Side-chain swaps in a nanobody against a TerB family protein

Target, a TerB family tellurite resistance protein from a Sphingobacteriaceae bacterium (possibly a single domain of it): MFRKDYLQRQFEEFGKVLATILGFKKSGDMQSFENEIEKAVKTFTALELDALLKMDLESFEKMVKHNETLRPDQIKILADLFYERSFVFDKQEQAEDMKDMLSRAYFLYKRYTQELTANEFNLEVNYRLQMITEIIHQPNLQ

Starting binder, a nanobody (VHH) of 114 residues: QVQLVESGGGLVQAGGSLRLSCAASGSTSDIISMGWYRQAPGKQRELVAAIIFLGNIKYADSVKGRFTLSRDNAKNTVYLQMNSLKPEDTAVYYCNVFAGRDYWGQGTQVTVSS

The predicted pose of the binder on its target:
Amino acid sequence: MFRKDYLQRQFEEFGKVLATILGFKKSGDMQSFENEIEKAVKTFTALELDALLKMDLESFEKMVKHNETLRPDQIKILADLFYERSFVFDKQEQAEDMKDMLSRAYFLYKRYTQELTANEFNLEVNYRLQMITEIIHQPNLQ
Amino acid sequence: QVQLVESGGGLVQAGGSLRLSCAASGSTSDIISMGWYRQAPGKQRELVAAIIFLGNIKYADSVKGRFTLSRDNAKNTVYLQMNSLKPEDTAVYYCNVFAGRDYWGQGTQVTVSS
Repeated sequence: MFRKDYLQRQFEEFGKVLATILGFKKSGDMQSFENEIEKAVKTFTALELDALLKMDLESFEKMVKHNETLRPDQIKILADLFYERSFVFDKQEQAEDMKDMLSRAYFLYKRYTQELTANEFNLEVNYRLQMITEIIHQPNLQ
Repeated sequence: QVQLVESGGGLVQAGGSLRLSCAASGSTSDIISMGWYRQAPGKQRELVAAIIFLGNIKYADSVKGRFTLSRDNAKNTVYLQMNSLKPEDTAVYYCNVFAGRDYWGQGTQVTVSS
């Protein structure tokens, strides 16, 4: 059973980190944005962002579907970070890179929903999956 | 992998109707969006209609009210009913499925003569 004070601390720490990341995005400080995402991936999942990005999409999908070492909360954290990172490419007009990052976030969110018991919806994750499908249909991502 | 089989294109006079179909097979449990795009000569490919996550349907403004997208979930098939066709609807129509990546059909020609 997961300790209550550990889970509460992780929830609070990621919430603060995500707010910082979103602040950098709003202000246009993209170097700090990228640095904070890289740090968050390492802090919350013990993974390296560079190693994850070197995987091609097929390998990444397989790793996510068959991963047995990440907890569900870590999977969701990684999905949130990849989702937010995808918007770096929208501003750079690199549609294929944005779509690739959204695909990675999609695989993580889908895996996370498979960890939920009973047909319980997570409203935030369902909103994210809806947003991903809307974004991929935008003309610049064709 | 997802495989797509399209059918239903052809030549029709303005004001006529056509029905396109696209059947998906393979790893279909990962599908969260199915729909149709079109590309006219010299133009960028554009969305025509798609069923997105949770069943909402998005239509291009140019086809809204004339085209209807529907899905048979048991057959993993989407249908595009195209009514009141105009010469400007002439294009190659492509089935599209998103399941973490895009899958595309081979394309089917729709030609609307005046």

The site was mostly helical. In the starting model, the binder's CDR2 lay along the target stretch from Asn126 to Glu134, while the binder's Ser33 and the framework residues Tyr37 and Leu47 gathered around the target's His137. CDR1 also reached the target's Tyr106, and CDR3 met Glu61, Lys99, Ser103, Tyr106 and Ile136. Residues are numbered sequentially along each chain, not by an antibody scheme.

All structures and binding changes described here were computed predictions, not experimental observations. Each step made one swap in the reference, meaning the best design up to that point, and was judged against it.

The first step, S33V in CDR1, was predicted to weaken binding greatly. The binder's Ser33 had formed a hydrogen bond with the target's His137, and with valine the model found no reliable way to dock the nanobody. Valine lacks the hydroxyl and adds a branch, so either the missing bond or crowding could have been responsible.

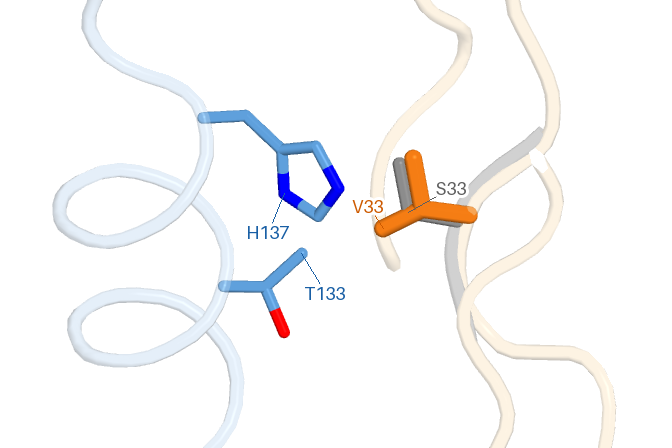
S33V is shown near the target's Thr133 and His137, with the old side chain gray, the new one orange and target residues blue. Dashes in these pictures mark polar contacts in a single prediction; some don't hold up in repeat predictions, and the text doesn't count them.

R101H, in CDR3, was superior by the score and became the reference. The binder's Arg101 had made a salt bridge with the target's Glu61. Histidine hydrogen-bonded to that same glutamate and also rested against the target's Leu57 and Glu58, while the binder's Ser29 gained a backbone hydrogen bond to the target's Lys110. A compact ring offering both a polar atom and a packing face apparently suited this spot better than a long, flexible cation.

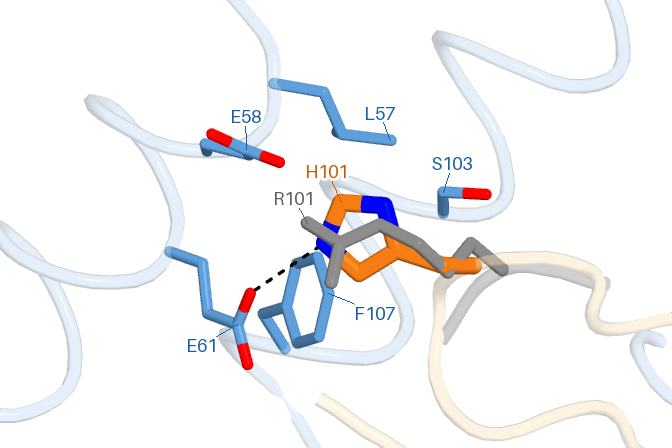
R101H is shown with the target's Leu57, Glu58, Glu61, Ser103 and Phe107.

S33N was predicted to be very harmful. In the new reference, the binder's Ser33 sat against the target's Thr133 as well as bonding to His137, whereas the asparagine variant could not be placed with confidence. Asparagine can both donate and accept hydrogen bonds, so polarity alone was evidently not enough, and the size or reach of the side chain probably mattered.

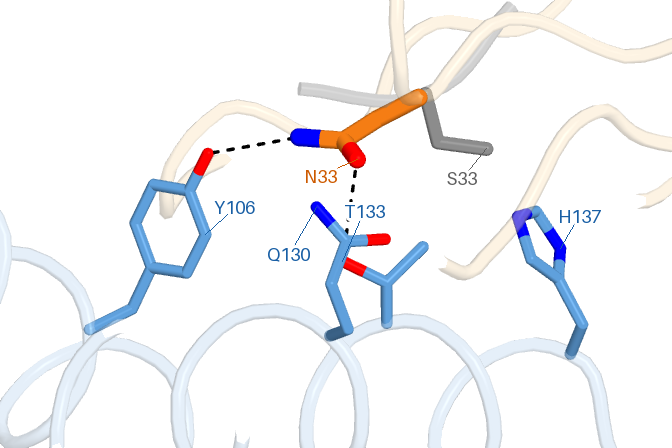
S33N is shown with the target's Tyr106, Gln130, Thr133 and His137.

With F98I in CDR3, predicted binding diminished sharply. The binder's Phe98 had leaned on the target's Ile136, and no dependable complex emerged once it was replaced. Isoleucine is also hydrophobic, but it is shorter and branches next to the backbone, so it may have failed to fill the space of the flat ring.

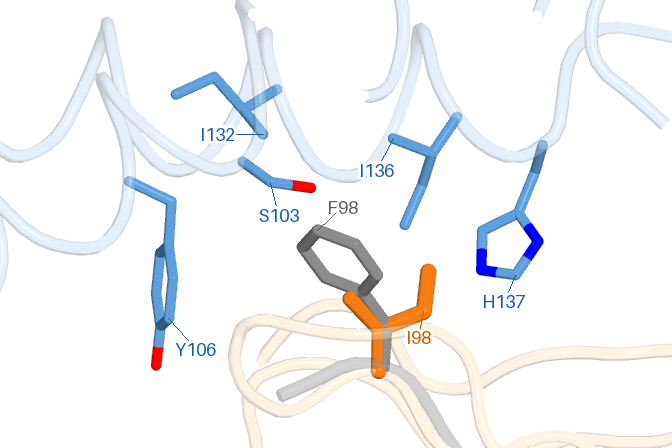
F98I is overlaid on the earlier design's pose, with the target's Ser103, Tyr106, Ile132, Ile136 and His137.

S33P was far inferior by the score. It removed the serine that touched the target's Thr133 and bonded to His137, and the binding mode became uncertain. Proline has neither a hydroxyl nor a backbone NH, and its ring restricts the chain, so it could have disturbed the end of CDR1 as well as the contact.

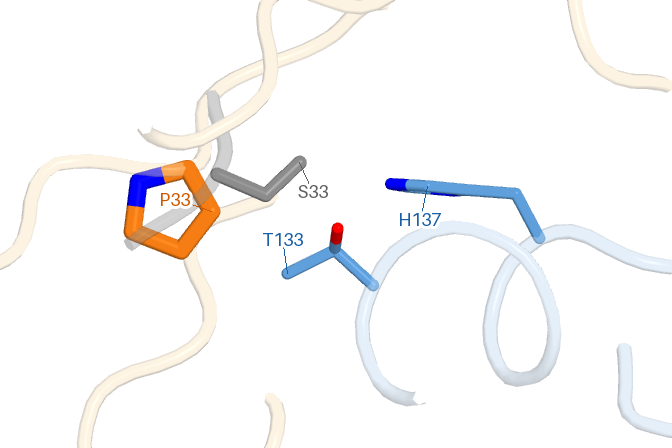
S33P is overlaid on the earlier design's pose, with the target's Thr133 and His137.

In CDR2, F53R was predicted to weaken binding severely. The binder's Phe53 had lain across the target's Asn126, Leu129 and Gln130, with a backbone hydrogen bond to Thr133. The arginine variant yielded no trustworthy arrangement. A charged, flexible side chain was probably a poor substitute for a broad nonpolar ring over the leucine and its neighbors.

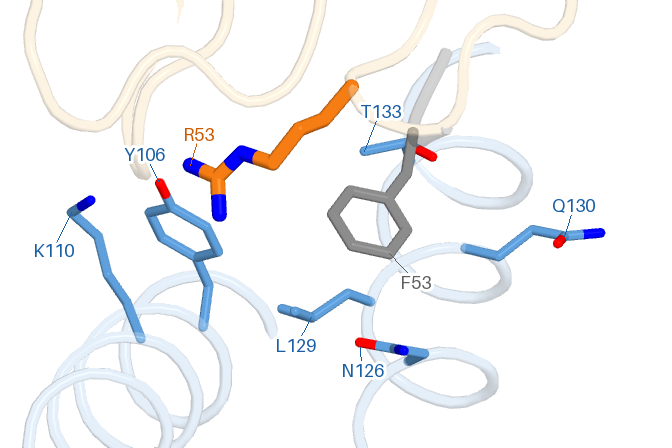
F53R is overlaid on the earlier design's pose, with the target's Tyr106, Lys110, Asn126, Leu129, Gln130 and Thr133.

I52L, also in CDR2, was predicted to boost binding greatly and was carried forward with R101H as the new reference. The binder's Ile52 had contacted the target's Thr133 and Glu134, and leucine kept both while adding Gln130. The binder's Phe53 and Leu54 each gained a backbone hydrogen bond to that glutamine, and Leu54 also settled against it. In exchange, the binder's Ser29 lost its bond to the target's Lys110, and Ile32 lost contact with Leu129. Moving the branch one carbon outward, with no change in size, seemed to let the loop fit more closely to the helix.

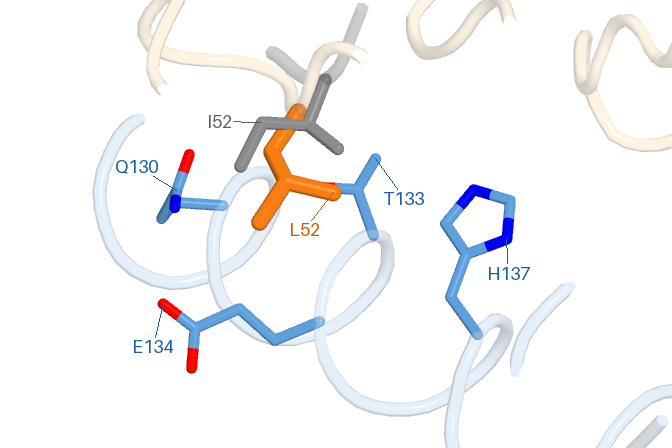
I52L is shown with the target's Gln130, Thr133, Glu134 and His137.

L52F was predicted to be strongly harmful. Whereas the binder's Leu52 had fitted against the target's Gln130, Thr133 and Glu134, phenylalanine left the model without a convincing complex. Isoleucine and leucine had both been accommodated, so the larger, rigid ring was likely too much for the space.

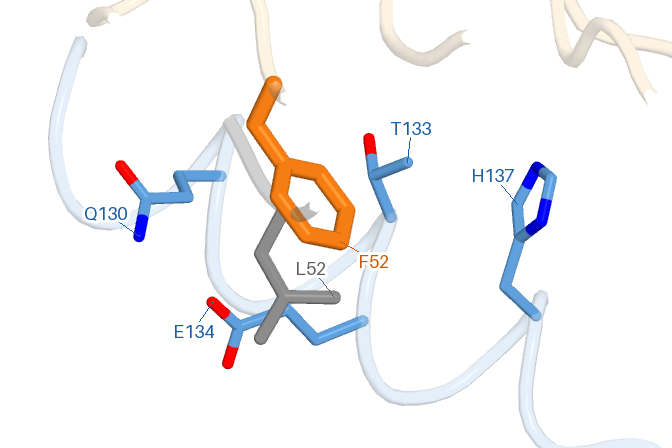
L52F is shown with the target's Gln130, Thr133, Glu134 and His137.

S33Y caused a large drop in predicted binding. The serine's contacts with the target's Thr133 and His137 gave way to an unresolved binding mode. Tyrosine retains a hydroxyl but carries it at the far end of a bulky ring, presumably much too far out to do the serine's job.

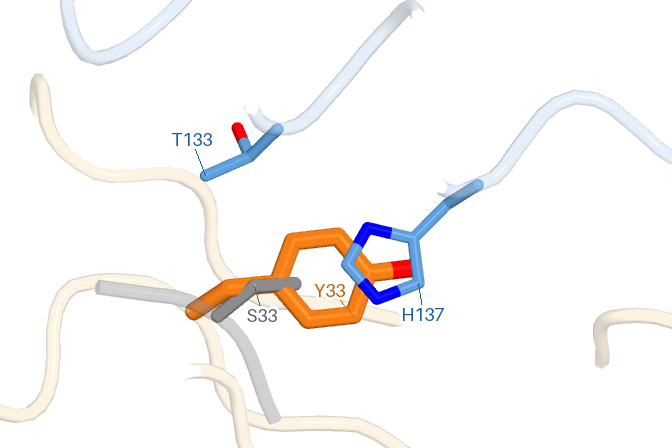
S33Y is shown with the target's Thr133 and His137.

By the score, D30Y in CDR1 was much inferior. The binder's Asp30 had lain against the target's Lys110 in a salt bridge and made a backbone hydrogen bond to Tyr106. The nanobody shifted, and the tyrosine met the target's Glu58 and Glu61 instead. The binder's Ile32 and Ser33 came away from Thr133, and Phe53 lost its backbone bond to Gln130. The acid may therefore have helped to hold the whole binder in register, although the added bulk could also have forced the move.

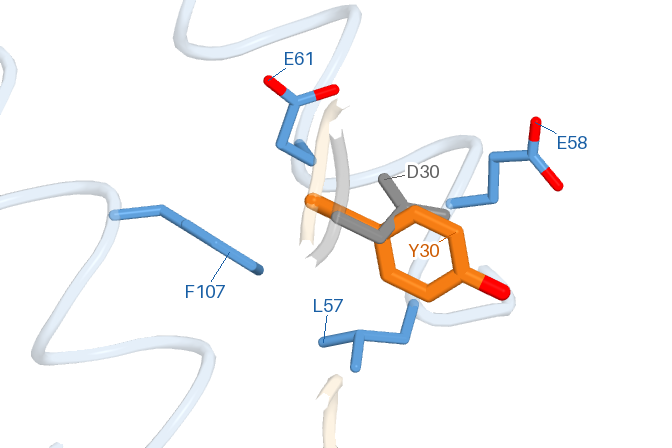
D30Y is shown with the old binder overlaid on the new pose, beside the target's Leu57, Glu58, Glu61 and Phe107.

L54Q, in CDR2, was predicted to be harmless but brought no gain, and the reference stayed. Glutamine preserved both the packing and the backbone hydrogen bond that the binder's Leu54 had made with the target's Gln130, and it added a hydrogen bond to Asn126. That bond may have been worth little because both polar groups could otherwise bond to water.

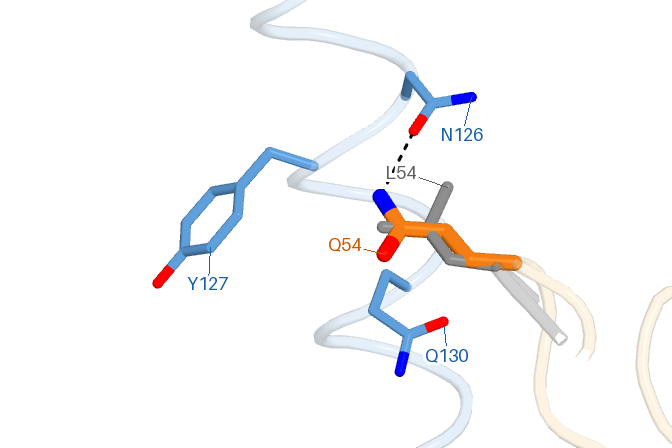
L54Q is shown with the target's Asn126, Tyr127 and Gln130.

L54R likewise left predicted binding essentially unchanged and was not kept. Arginine retained the leucine's contacts with the target's Gln130 and also hydrogen-bonded to Asn126. Since nonpolar, neutral polar and charged side chains all fared alike, the position appeared to contribute mainly through its backbone and the inner part of its side chain.

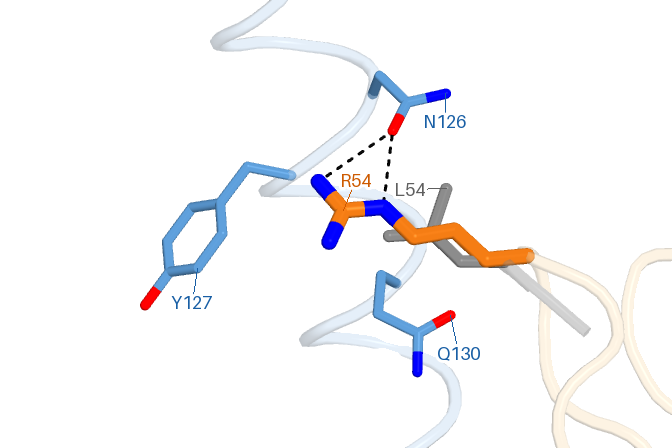
L54R is shown with the target's Asn126, Tyr127 and Gln130.

S33H was predicted to diminish binding drastically. Histidine can form hydrogen bonds, yet no credible docking remained when it replaced the serine beside the target's Thr133 and His137. Valine, asparagine, proline, tyrosine and histidine differ widely in chemistry, but all are larger than serine, which made limited room the simplest shared explanation.

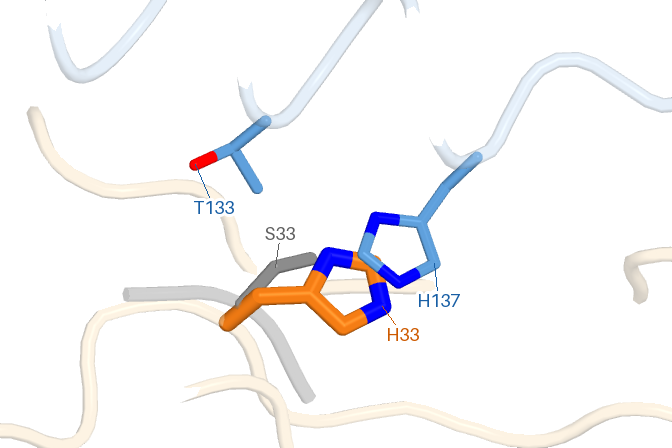
S33H is shown with the target's Thr133 and His137.

D102A, in CDR3, was neither superior nor inferior by the score, so the aspartate remained. The binder's Asp102 had formed a salt bridge with the target's Lys99, and alanine made no lasting contact with the target. This ion pair seemed to contribute little, as is common for charges that stay partly in water.

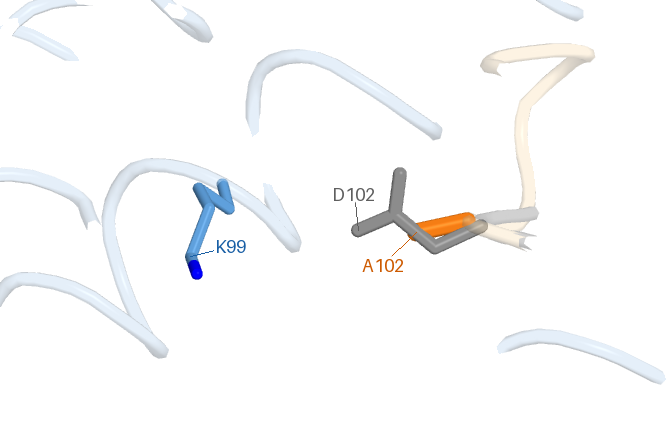
D102A is shown with the target's Lys99.

For N56T in CDR2, the model predicted no appreciable change in binding, and the swap was not adopted. The binder's Asn56 had hydrogen-bonded to the target's Gln130, and threonine did the same. A hydroxyl could apparently stand in for the amide here.

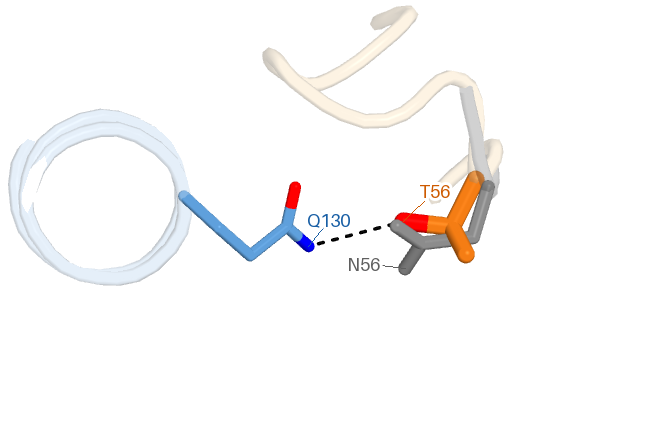
N56T is shown with the target's Gln130.

F53L was predicted to weaken binding, though less severely than arginine had. Like the binder's Phe53, leucine touched the target's Asn126, Leu129 and Gln130 and made the backbone hydrogen bond to Gln130. The backbone bond to Thr133 was lost, however, and a new contact between the binder's Phe98 and the target's Tyr106 did not make up the difference. The two results suggested that a nonpolar side chain preserved the docking, while the full ring gave the better fit.

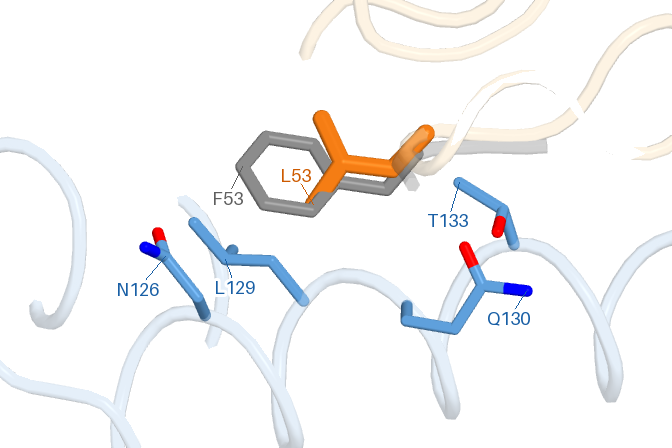
F53L is shown with the target's Asn126, Leu129, Gln130 and Thr133.

N96R, at the base of CDR3, was predicted to be highly harmful. The binder's Asn96 had only grazed the target's His137, and arginine found no stable partner on the target. The nanobody moved, and its framework Leu47 lost contact with His137. So faint an original contact did not explain the size of the effect, but the long, charged side chain may have crowded the residues around that histidine.

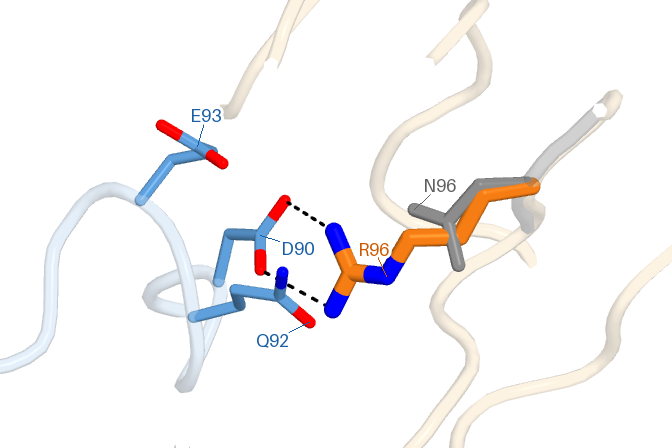
N96R is shown with the old binder overlaid on the new pose, beside the target's Asp90, Gln92 and Glu93.

G100S, in CDR3, was far inferior by the score. The binder's Gly100 had made a backbone hydrogen bond to the target's Ser103. In a shifted complex, the serine instead touched the target's Leu57 and Glu58 and hydrogen-bonded to Glu61. The binder's Ile32, Ser33 and Phe53 gained packing against Phe107, His137 and Tyr106, respectively, but Ile32 and Ser33 left Thr133, and Asp30 lost its backbone bond to Tyr106. Glycine probably allowed a close approach or a backbone turn that serine could not, and the new contacts did not compensate.

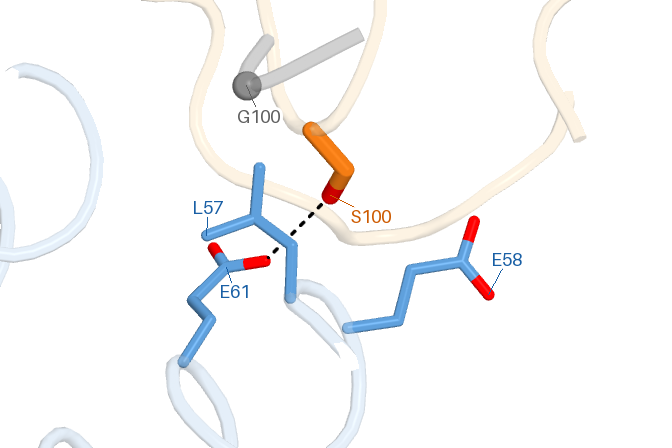
G100S is shown with the old binder overlaid on the new pose, beside the target's Leu57, Glu58 and Glu61.

The best design overall was I52L+R101H. It was far superior to the start by the score, and its interface was predicted with confidence.

Final sequence: QVQLVESGGGLVQAGGSLRLSCAASGSTSDIISMGWYRQAPGKQRELVAAILFLGNIKYADSVKGRFTLSRDNAKNTVYLQMNSLKPEDTAVYYCNVFAGHDYWGQGTQVTVSS

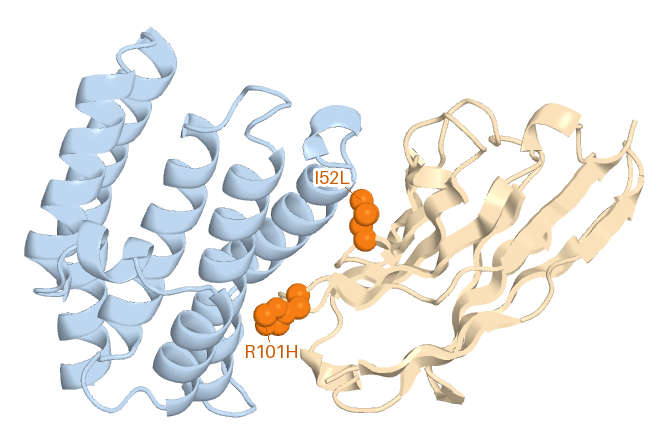
The whole final complex is shown with the target pale blue, the binder pale orange and the side chains changed by I52L+R101H as orange spheres.

Taken together, the predictions favored a close fit to the target helix running from Asn126 to His137. On the binder, this called for leucine at 52 against the target's Gln130, Thr133 and Glu134, an aromatic ring at 53 over Leu129, and a small serine at 33 between Thr133 and His137. Backbone hydrogen bonds from CDR2 to Gln130 accompanied the largest predicted gain. The binder's Ile32, Tyr37, Leu47 and Ala50 also contacted this helix but were never varied.

Around that core, the predictions favored Phe98 against the target's Ile136, Gly100 beside Ser103, Asp30 paired with Lys110, and His101, which in the final model bonded to Glu61 and packed against Leu57 and Phe107. Binder positions 54, 56 and 102 accepted the swaps tried without benefit. The changes to avoid were larger side chains at 33, 96 or 100, an aromatic ring at 30 or 52, and removal of the ring at 53 or 98. Shape and preservation of the pose appeared to count for more than an extra polar contact.